Sequence changes in a two-helix minibinder against a Weissella phage tail assembly chaperone

Target, phage tail assembly chaperone from Weissella: MNIKVEQLAKKPFEVKGSVKNLKKTYIFQKEMAQMETLTEDNQGIEVFDAMADMIEKLIDYIDTMLHLTDKQREALEDLEQQEVINIAQYIAMKIMGMDDADIKKALSGEEESDEGLVTPEAE
Starting binder, 69 residues: SRRRRRRQKRRQANFLRVQIEWKRDWIEEKREEVRENGDEEEIEEEEELIEIHAESLRDDEELLRRALQ

The two are predicted to dock like this:
């Protein structure tokens, strides 16, 4: 299948929708859920360590699934945390077999997807 | 901040609801296809895929339940 990640390349990445890649994706999602629980209950330095581990796992997952070059990995590391999360979730949902319309529904509940409408983010 | 936390909770809940609905529909459709398919080798592979999605669906349902507490 072709996975488009504009932040990393203009051409789509070719990724196999294999059982192996699906299993990697669900293992990754379980790891993220476990780390989220850890960060909810902790304060201070432990939160920073957990967040750094989470970001590294996100980057490693994306790198592994897309087979990034060193330059593409550096570009990924320069993105904001939420953007890296969105990329990882997008890849995961594509591997599961979701189309872009369903993925957009899953991600659009943030209301930040409306930022393309030039709406200020004031609350 | 509490605004950031509320946005995070809304994002997670919406993400989980869409994922749960999609996985339920996918599993139902795949089980129907397996019942219609006579090829035993394809049936075994399809059943493994179904089980992987079903386990993930159960995980998503638990995460949504926790998020709504």
């Amino acid at each position: 299948m072709n996975i488009k990640v504009e932040q990393l390349a203009k051409k789509p990445f070719e990724v196999k929708g294999s059982v192996k890649n699906l299993k990697k994706t669900y293992i990754f999602q379980k790891e993220m859920a476990q780390m989220e629980t850890l960060t909810e209950d902790n304060q201070g330095i432990e939160v920073f360590d957990a967040m750094a581990d989470m970001i590294e796992k996100l980057i490693d997952y994306i790198d592994t699934m897309l087979h990034l070059t060193d330059k593409q990995r550096e570009a990924l590391e320069d993105l904001e945390q939420q953007e890296v999360i969105n990329i990882a979730q997008y890849i995961a949902m594509k591997i599961m077999g979701m189309d872009d319309a369903d993925i957009k529904k899953a991600l659009s509940g943030e209301e930040e997807s409306d930022e393309g409408l030039v709406t200020p983010e004031a609350e | 901040s509490r605004r950031r936390r509320r946005r995070q909770k809304r994002r997670q809940a919406n993400f989980l609801r869409v994922q749960i609905e999609w996985k339920r529909d996918w599993i139902e459709e795949k089980r129907e296809e397996v019942r219609e398919n006579g090829d035993e080798e394809e049936i075994e592979e399809e059943e493994e895929l179904i089980e992987i999605h079903a386990e993930s669906l159960r995980d998503d349902e638990e995460l949504l339940r926790r998020a709504l507490q």

Structures and outcomes alike are computed, not measured: the effect of each sequence change is inferred from how a structure prediction model rates the interface.

1. The first step makes one mutation in helix 1 of the binder, glutamine 8 to histidine. Predicted affinity is unaltered, and the starting design remains the current lead. Gln8 has no lasting contact with the target. His8 comes only within glancing distance of the target's Glu36 and Glu40. The likely reason for the flat result is that this position lies at the margin of the interface, where a slightly different polar side chain has little to act on.

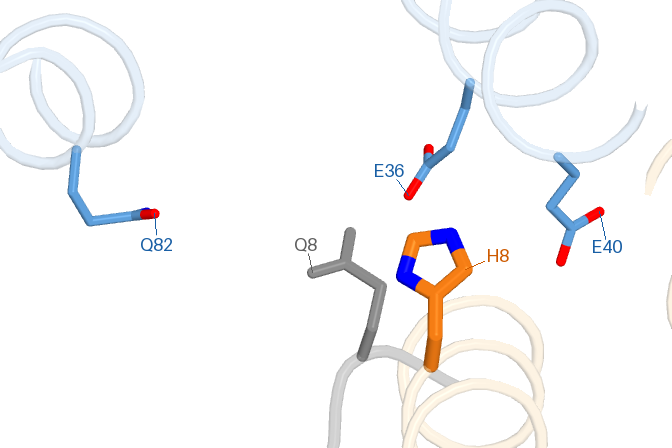
Close-up of glutamine 8 to histidine, with the old side chain in gray, the new one in orange and the target's Glu36, Glu40 and Gln82 in blue. Each close-up shows one of several predicted models, with close polar atoms joined by dashes; the text goes by what most predictions agree on, which may be fewer bonds.

2. This step combines arginine 3 to valine and glutamine 12 to tyrosine in helix 1 with isoleucine 52 to arginine in helix 2. Together the mutations seem to hurt binding, according to the prediction, and the current lead is kept. In the lead, Arg3 touches nothing steadily, Gln12 hydrogen-bonds to the target's Glu36, and Ile52 rests against the target's Leu22, Lys23 and Tyr26. The model gives no trustworthy placement for the changed design, so its new contacts cannot be read. One plausible liability is Arg52, which would bring a positive charge close to the target's Lys23, but the three changes are not separated.

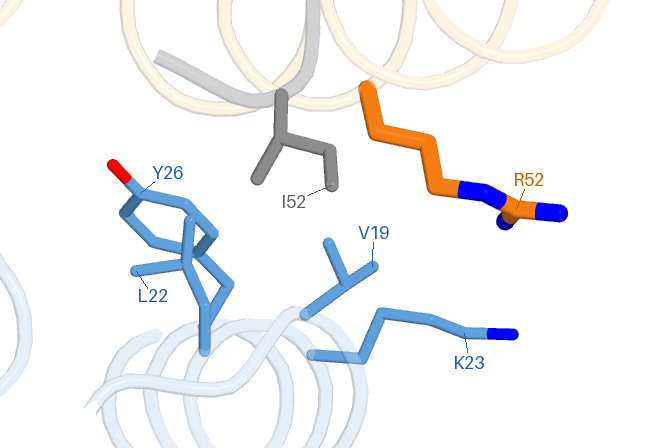
Close-up of isoleucine 52 to arginine, with the target's Val19, Leu22, Lys23 and Tyr26.

3. Phenylalanine 15 to leucine in helix 1 is made together with histidine 53 to leucine and arginine 66 to lysine in helix 2. With these mutations the binder is predicted to bind the target worse, and the current lead stands. Phe15 lies against the target's Met93, Ala106 and Leu107. His53 touches the target's Leu22, and its side chain hydrogen-bonds to the backbone of the target's Met96. Arg66 has no steady partner. The altered interface is not modelled with confidence. Leucine at 53 has no polar group with which to keep the hydrogen bond, which may contribute, although the loss cannot be assigned to any one mutation.

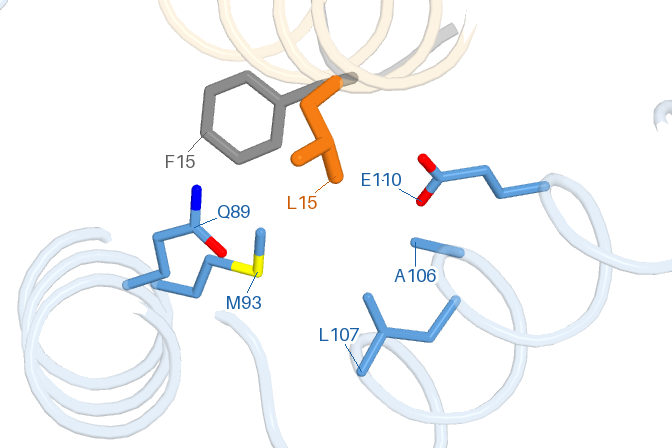
Close-up of phenylalanine 15 to leucine, with the target's Gln89, Met93, Ala106, Leu107 and Glu110.

4. Two mutations are made here, valine 18 to histidine in helix 1 and isoleucine 52 to leucine in helix 2. Predicted affinity is improved, and both changes pass into the new current lead. His18 keeps the contacts Val18 had with the target's Lys105 and Ala106, and Leu52 keeps those of Ile52 with Leu22, Lys23 and Tyr26. Elsewhere the exchanges are mixed. The binder's Gln19 now reaches the target's Met98 and Glu55 lies along Lys30, while Asn14 loses a hydrogen bond to the backbone of Lys105 and Asp59 loses a salt bridge with Lys30. These contacts do not account for the gain, nor do they show which mutation brings it.

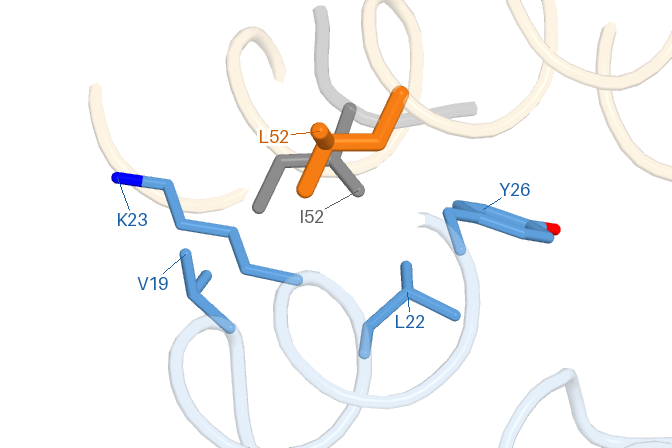
Close-up of isoleucine 52 to leucine, with the target's Val19, Leu22, Lys23 and Tyr26.

5. Arginine 11 to phenylalanine in helix 1 joins leucine 52 to isoleucine and glutamate 55 to leucine in helix 2. The set seems to help binding, again as a prediction, and all three mutations enter the current lead, which returns position 52 to its original residue. Arg11 only grazes the target's Gly109 and Glu110, whereas Phe11 lies against Leu107 and Glu110. Glu55 has a salt bridge with the target's Lys30. Leu55 gives that up and settles on Tyr26, to which the binder's Asp59 now hydrogen-bonds. Ile52 holds the same three target residues as Leu52. A reasonable inference is that nonpolar side chains at 11 and 55 suit the nonpolar surface of Leu107 and the ring of Tyr26, though their shares remain unknown.

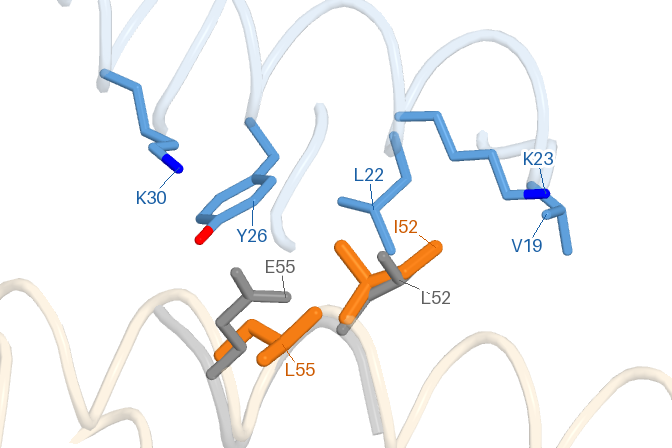
Close-up of leucine 52 to isoleucine and glutamate 55 to leucine, with the target's Val19, Leu22, Lys23, Tyr26 and Lys30.

6. Histidine 18 to threonine and tryptophan 22 to lysine, both in helix 1, are tried with histidine 53 to phenylalanine in helix 2. If all three are made, the binder is predicted to bind far worse, so the current lead is unchanged. Trp22 covers the target's Met96, Gly97, Met98 and Asp102 and hydrogen-bonds to Asp102. His18 sits on Lys105 and Ala106, and His53 on Leu22 and Met96, with its side chain bonded to the backbone of Met96. No dependable arrangement emerges for the replacements. Lysine lacks the broad aromatic surface that tryptophan offers the two methionines, a probable part of the loss, but the three effects are entangled.

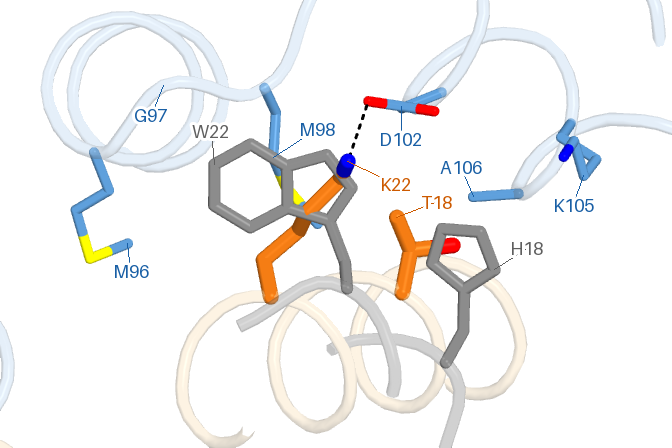
Close-up of tryptophan 22 to lysine and histidine 18 to threonine, with the target's Met96, Gly97, Met98, Asp102, Lys105 and Ala106.

7. In helix 2, leucine 55 to phenylalanine is paired with arginine 66 to tyrosine. Predicted affinity is compromised, and neither mutation is kept. Phe55 still lies on the target's Tyr26, just as Leu55 does. Arg66 merely skims the target's Thr37, and Tyr66 finds no steady contact at all. The binder's Gln19 even gains the target's Met93. Nothing in these contacts explains the decline, and it cannot be pinned on either residue.

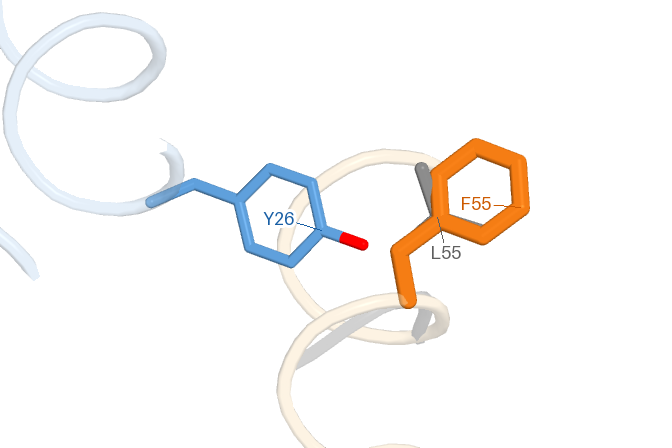
Close-up of leucine 55 to phenylalanine, with the target's Tyr26.

8. Glutamine 19 to glycine in helix 1 is combined with leucine 49 to phenylalanine in helix 2. The pair seems to hurt binding in the prediction, and the current lead holds. Gln19 rests on the target's Met98, a contact glycine loses. Leu49 touches only the target's Val19, while Phe49 spreads over Gly17, Ser18, Val19 and Leu22. The binder's Lys23 also comes away from Met96. Glycine has no side chain to offer Met98, which may outweigh the wider contact made by phenylalanine, but this step does not test the two separately.

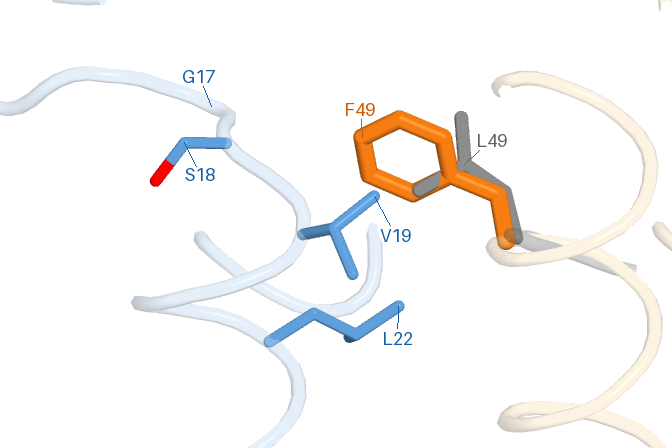
Close-up of leucine 49 to phenylalanine, with the target's Gly17, Ser18, Val19 and Leu22.

9. Three mutations are made at once: histidine 18 to asparagine in helix 1, and leucine 55 to glutamate and leucine 63 to glutamate in helix 2. The resulting binder is predicted to bind the target much worse, and the current lead is retained. His18 sits on the target's Lys105 and Ala106, but Asn18 keeps only Ala106. Glu55 stays against Tyr26. Leu63 covers the target's Ala33, and Glu63 loses it. Putting a charge where a nonpolar side chain met alanine is a likely cost, yet how the loss divides among the three positions is open.

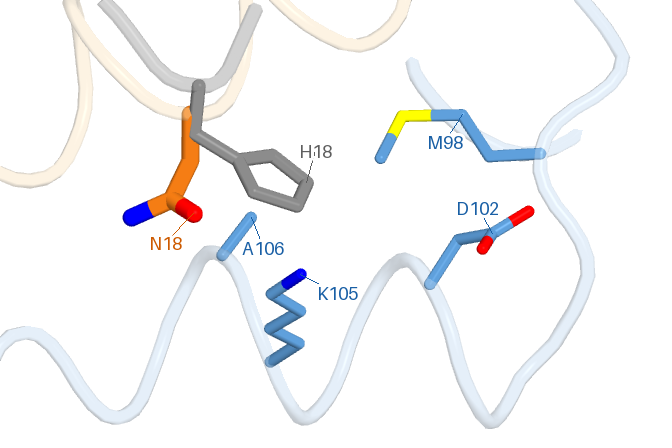
Close-up of histidine 18 to asparagine, with the target's Met98, Asp102, Lys105 and Ala106.

10. A single mutation is made in helix 1, glutamine 19 to aspartate. Predicted affinity is strongly compromised, and glutamine stays in the current lead. Gln19 lies against the target's Met98, while the shorter Asp19 hardly reaches it. The binder's Lys23 loses its contact with Met96 as well. With nothing else changed, the drop belongs to this substitution. The probable reason is that a negative charge is a poor neighbor for a nonpolar methionine.

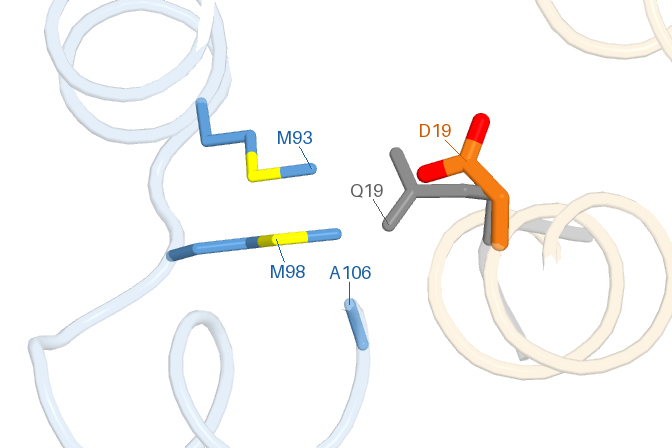
Close-up of glutamine 19 to aspartate, with the target's Met93, Met98 and Ala106.

11. Lysine 23 to tryptophan in helix 1 accompanies aspartate 59 to valine in helix 2. The two seem to hurt binding badly, as far as the model can tell, and the current lead is not replaced. Lys23 rests on the target's Met96. Asp59 lies beside the target's Tyr26 and hydrogen-bonds to it. The model cannot place the new interface reliably, so the contacts of Trp23 and Val59 are unknown. Valine has no polar group to restore the bond to Tyr26, which may be one cause. The part played by Trp23 is not resolved.

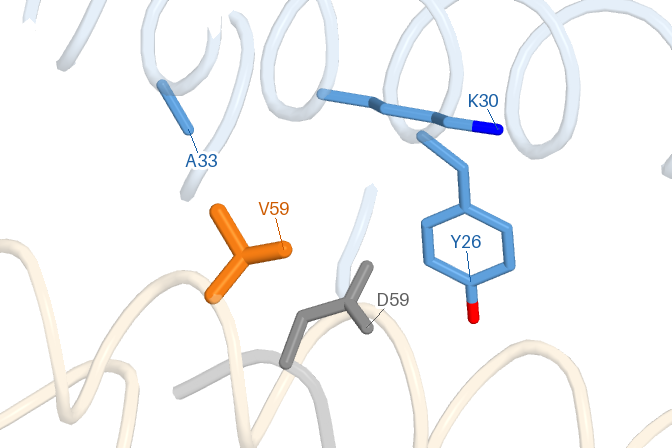
Close-up of aspartate 59 to valine, with the target's Tyr26, Lys30 and Ala33.

12. In helix 2, glutamate 45 to tyrosine and leucine 49 to isoleucine are made together. With both, the binder is predicted to bind the target equally well, and the current lead is left as it is. Glu45 scarcely meets the target's Val19, whereas Tyr45 lies firmly on it. Ile49 keeps Val19 and adds Leu22. Against this, the binder's Lys23 lets go of the target's Met96. Leucine and isoleucine are alike in size and polarity, so a small effect at 49 is unsurprising, though opposing effects at the two positions could also cancel.

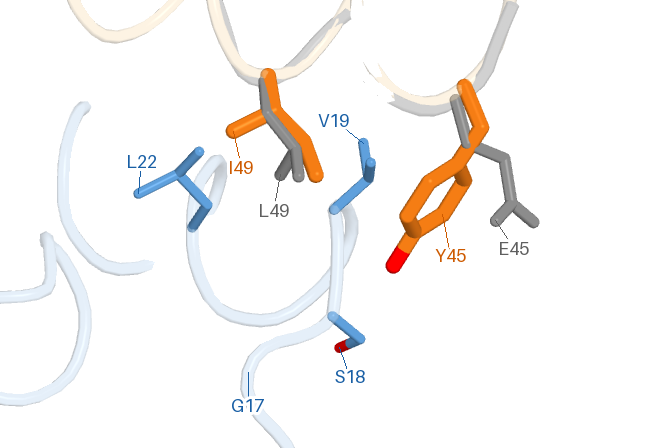
Close-up of leucine 49 to isoleucine and glutamate 45 to tyrosine, with the target's Gly17, Ser18, Val19 and Leu22.

13. Leucine 49 to lysine, in helix 2, is the only mutation in this step. Predicted affinity is improved, and Lys49 becomes part of the current lead. Leu49 touches the target's Val19 alone. Lys49 lies along Ser18, Val19 and Leu22, and its side chain hydrogen-bonds to the backbone of Gly17. The binder's Lys23 loses Met96, evidently without spoiling the result. Because the mutation stands alone, the gain is its own. Lysine probably succeeds by joining a long nonpolar chain, which can lie on valine and leucine, to a polar end that can hydrogen-bond.

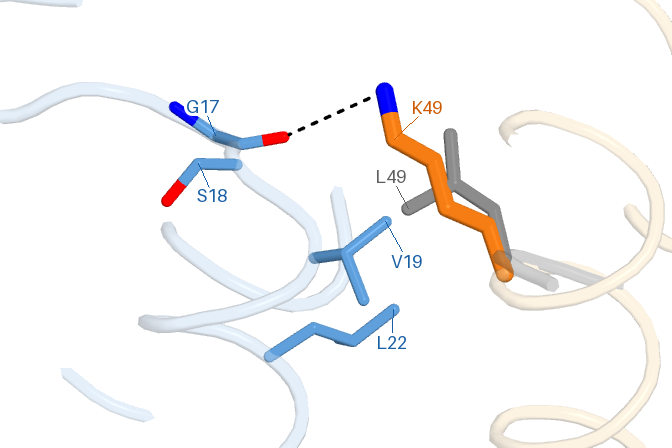
Close-up of leucine 49 to lysine, with the target's Gly17, Ser18, Val19 and Leu22.

14. Glutamine 12 to arginine and tryptophan 22 to asparagine in helix 1 are joined by histidine 53 to tyrosine in helix 2. The combination seems to hurt binding severely, by prediction, and the current lead persists. Arg12 forms a salt bridge with the target's Glu36, where Gln12 had no steady contact. Tyr53 keeps Leu22 and Met96, and its side chain hydrogen-bonds to the backbone of Ile95, Met96 and Gly97. Asn22, however, keeps only Met98 and Asp102, losing Met96, Gly97 and the hydrogen bond to Asp102. The binder's Gln19 also leaves Met98, while Lys23 regains Met96. The lost aromatic surface at 22 is the most likely cause, though not an isolated one.

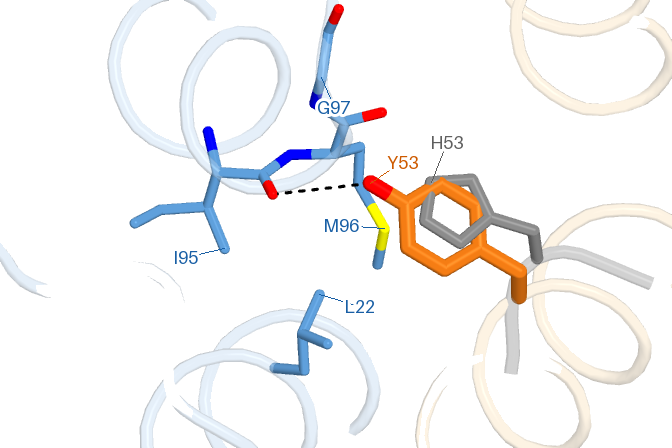
Close-up of histidine 53 to tyrosine, with the target's Leu22, Ile95, Met96 and Gly97.

15. Aspartate 60 to tyrosine and alanine 67 to valine are both made in helix 2. If they are, the binder is predicted to bind worse, and the current lead remains. Asp60 has no steady target contact, while Tyr60 hydrogen-bonds to the target's Gln29. Position 67 is free of the target before and after. The binder's Asn14 also gains a hydrogen bond to the backbone of Gly109. The contacts only increase, so they offer no explanation for the decline.

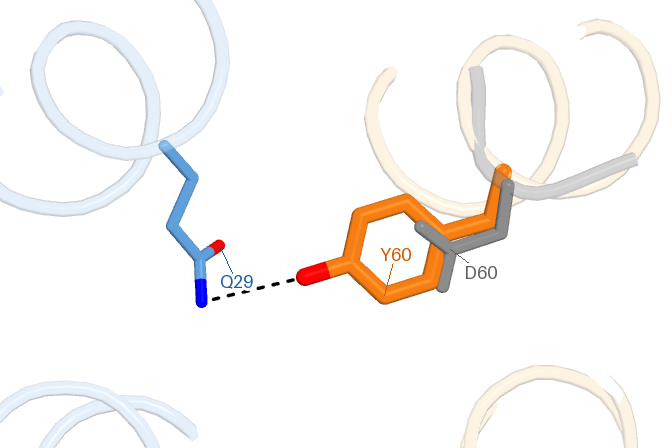
Close-up of aspartate 60 to tyrosine, with the target's Gln29.

16. Three helix 1 mutations are combined: asparagine 14 to histidine, phenylalanine 15 to tryptophan and tryptophan 26 to glutamine. Predicted affinity is heavily compromised, and the current lead is untouched. His14 lies on the target's Gly109, which Asn14 only brushes. Trp15 keeps Ala106 but loses the Met93 and Leu107 that Phe15 also covers. Gln26 gives up a slight touch on Met96. Farther off, Gln19 leaves Met98 and His53 loses its bond to the backbone of Met96. The larger ring at 15 may fit this nonpolar site less well, but the group does not show how much that matters.

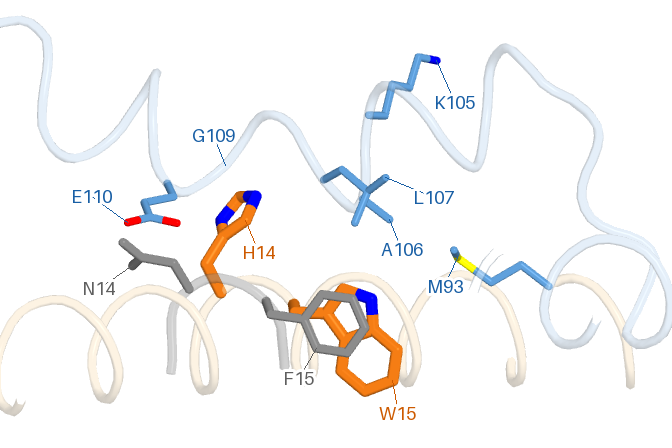
Close-up of phenylalanine 15 to tryptophan and asparagine 14 to histidine, with the target's Met93, Lys105, Ala106, Leu107, Gly109 and Glu110.

17. Histidine 18 to arginine in helix 1 is made with isoleucine 52 to threonine and leucine 63 to glutamate in helix 2. These mutations seem to hurt binding greatly, on the model's estimate, and none is adopted. Arg18 keeps the target's Lys105 and Ala106 and adds a side-chain hydrogen bond to the backbone of Lys105. Thr52 still meets Leu22, Lys23 and Tyr26. Glu63 lies on Ala33, which Leu63 only lightly touches, and hydrogen-bonds to Thr37. By contact alone this design looks no poorer, so the large loss goes unexplained.

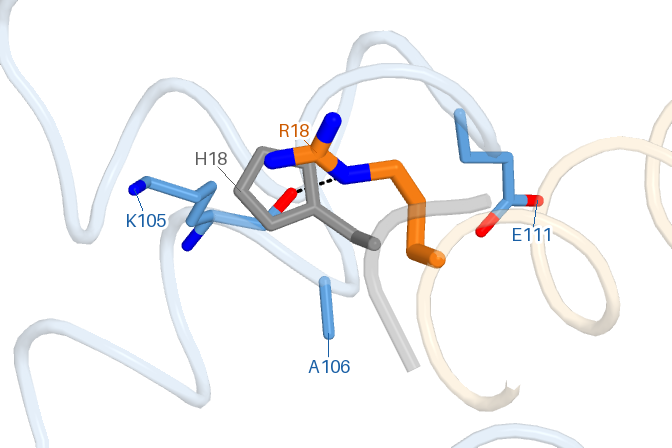
Close-up of histidine 18 to arginine, with the target's Lys105, Ala106 and Glu111.

18. Phenylalanine 15 to tryptophan, in helix 1, is made on its own. The binder is predicted to bind the target worse, and phenylalanine is kept. Trp15 holds Ala106 but loses Met93 and Leu107, the same change in contacts seen when this mutation came in a group. Here the decline belongs to the substitution itself. The inference is that the bulkier side chain is not accommodated as well among these three nonpolar residues.

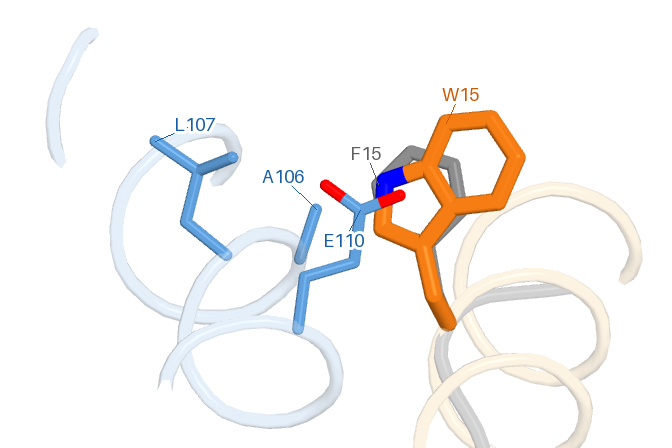
Close-up of phenylalanine 15 to tryptophan, with the old binder laid onto the new pose and the target's Ala106, Leu107 and Glu110.

The best design overall is the lead from step 13. It differs from the start by arginine 11 to phenylalanine, valine 18 to histidine, leucine 49 to lysine and glutamate 55 to leucine, and is predicted to bind far better than the starting design.

Final binder: SRRRRRRQKRFQANFLRHQIEWKRDWIEEKREEVRENGDEEEIEEEEEKIEIHALSLRDDEELLRRALQ

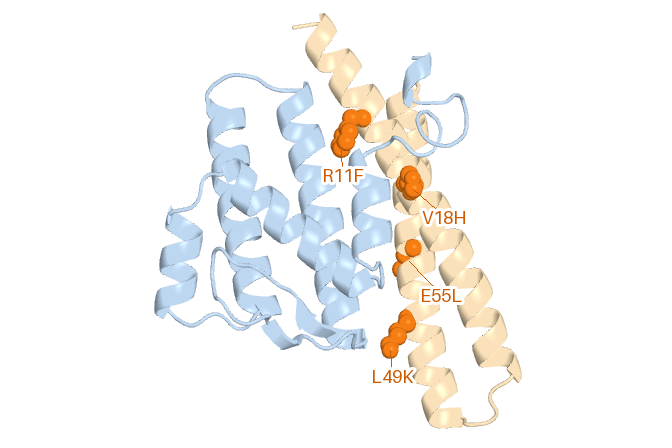
The whole final complex, with the target in pale blue, the binder in pale orange and the side chains that differ from the start as orange spheres.

For this target, the predictions favor a binder whose helix 1 presents mainly aromatic and nonpolar surface to Met93, Met96, Met98, Ala106 and Leu107. Phenylalanine at 15 is the clearest case, since tryptophan alone weakens the prediction. Tryptophan at 22 is supported by the large losses in both groups that replace it, with lysine or asparagine. Phenylalanine at 11 arrives in a favorable group. Position 19 favors an uncharged side chain long enough to reach Met98: aspartate alone is strongly unfavorable. Histidine at 18 also arrives in a favorable pair, and threonine, asparagine and arginine there all appear in much weaker groups, though the contacts do not say why.

On helix 2, lysine at 49 has the firmest support, pairing nonpolar contact with a hydrogen bond to the backbone of Gly17. Position 52 accepts isoleucine or leucine against Leu22, Lys23 and Tyr26. Leucine at 55 and aspartate at 59 both serve Tyr26, and histidine at 53 serves Leu22 and the backbone of Met96, but the evidence for these three comes only from combined mutations.

What the predictions disfavor is a negative charge at 19 and a change of aromatic ring at 15. With less certainty, they also advise against losing the tryptophan at 22 or placing glutamate at 63, near Ala33. Added contacts are not a sufficient guide: tyrosine at 60 and arginine at 18 both gain hydrogen bonds in designs predicted to bind worse.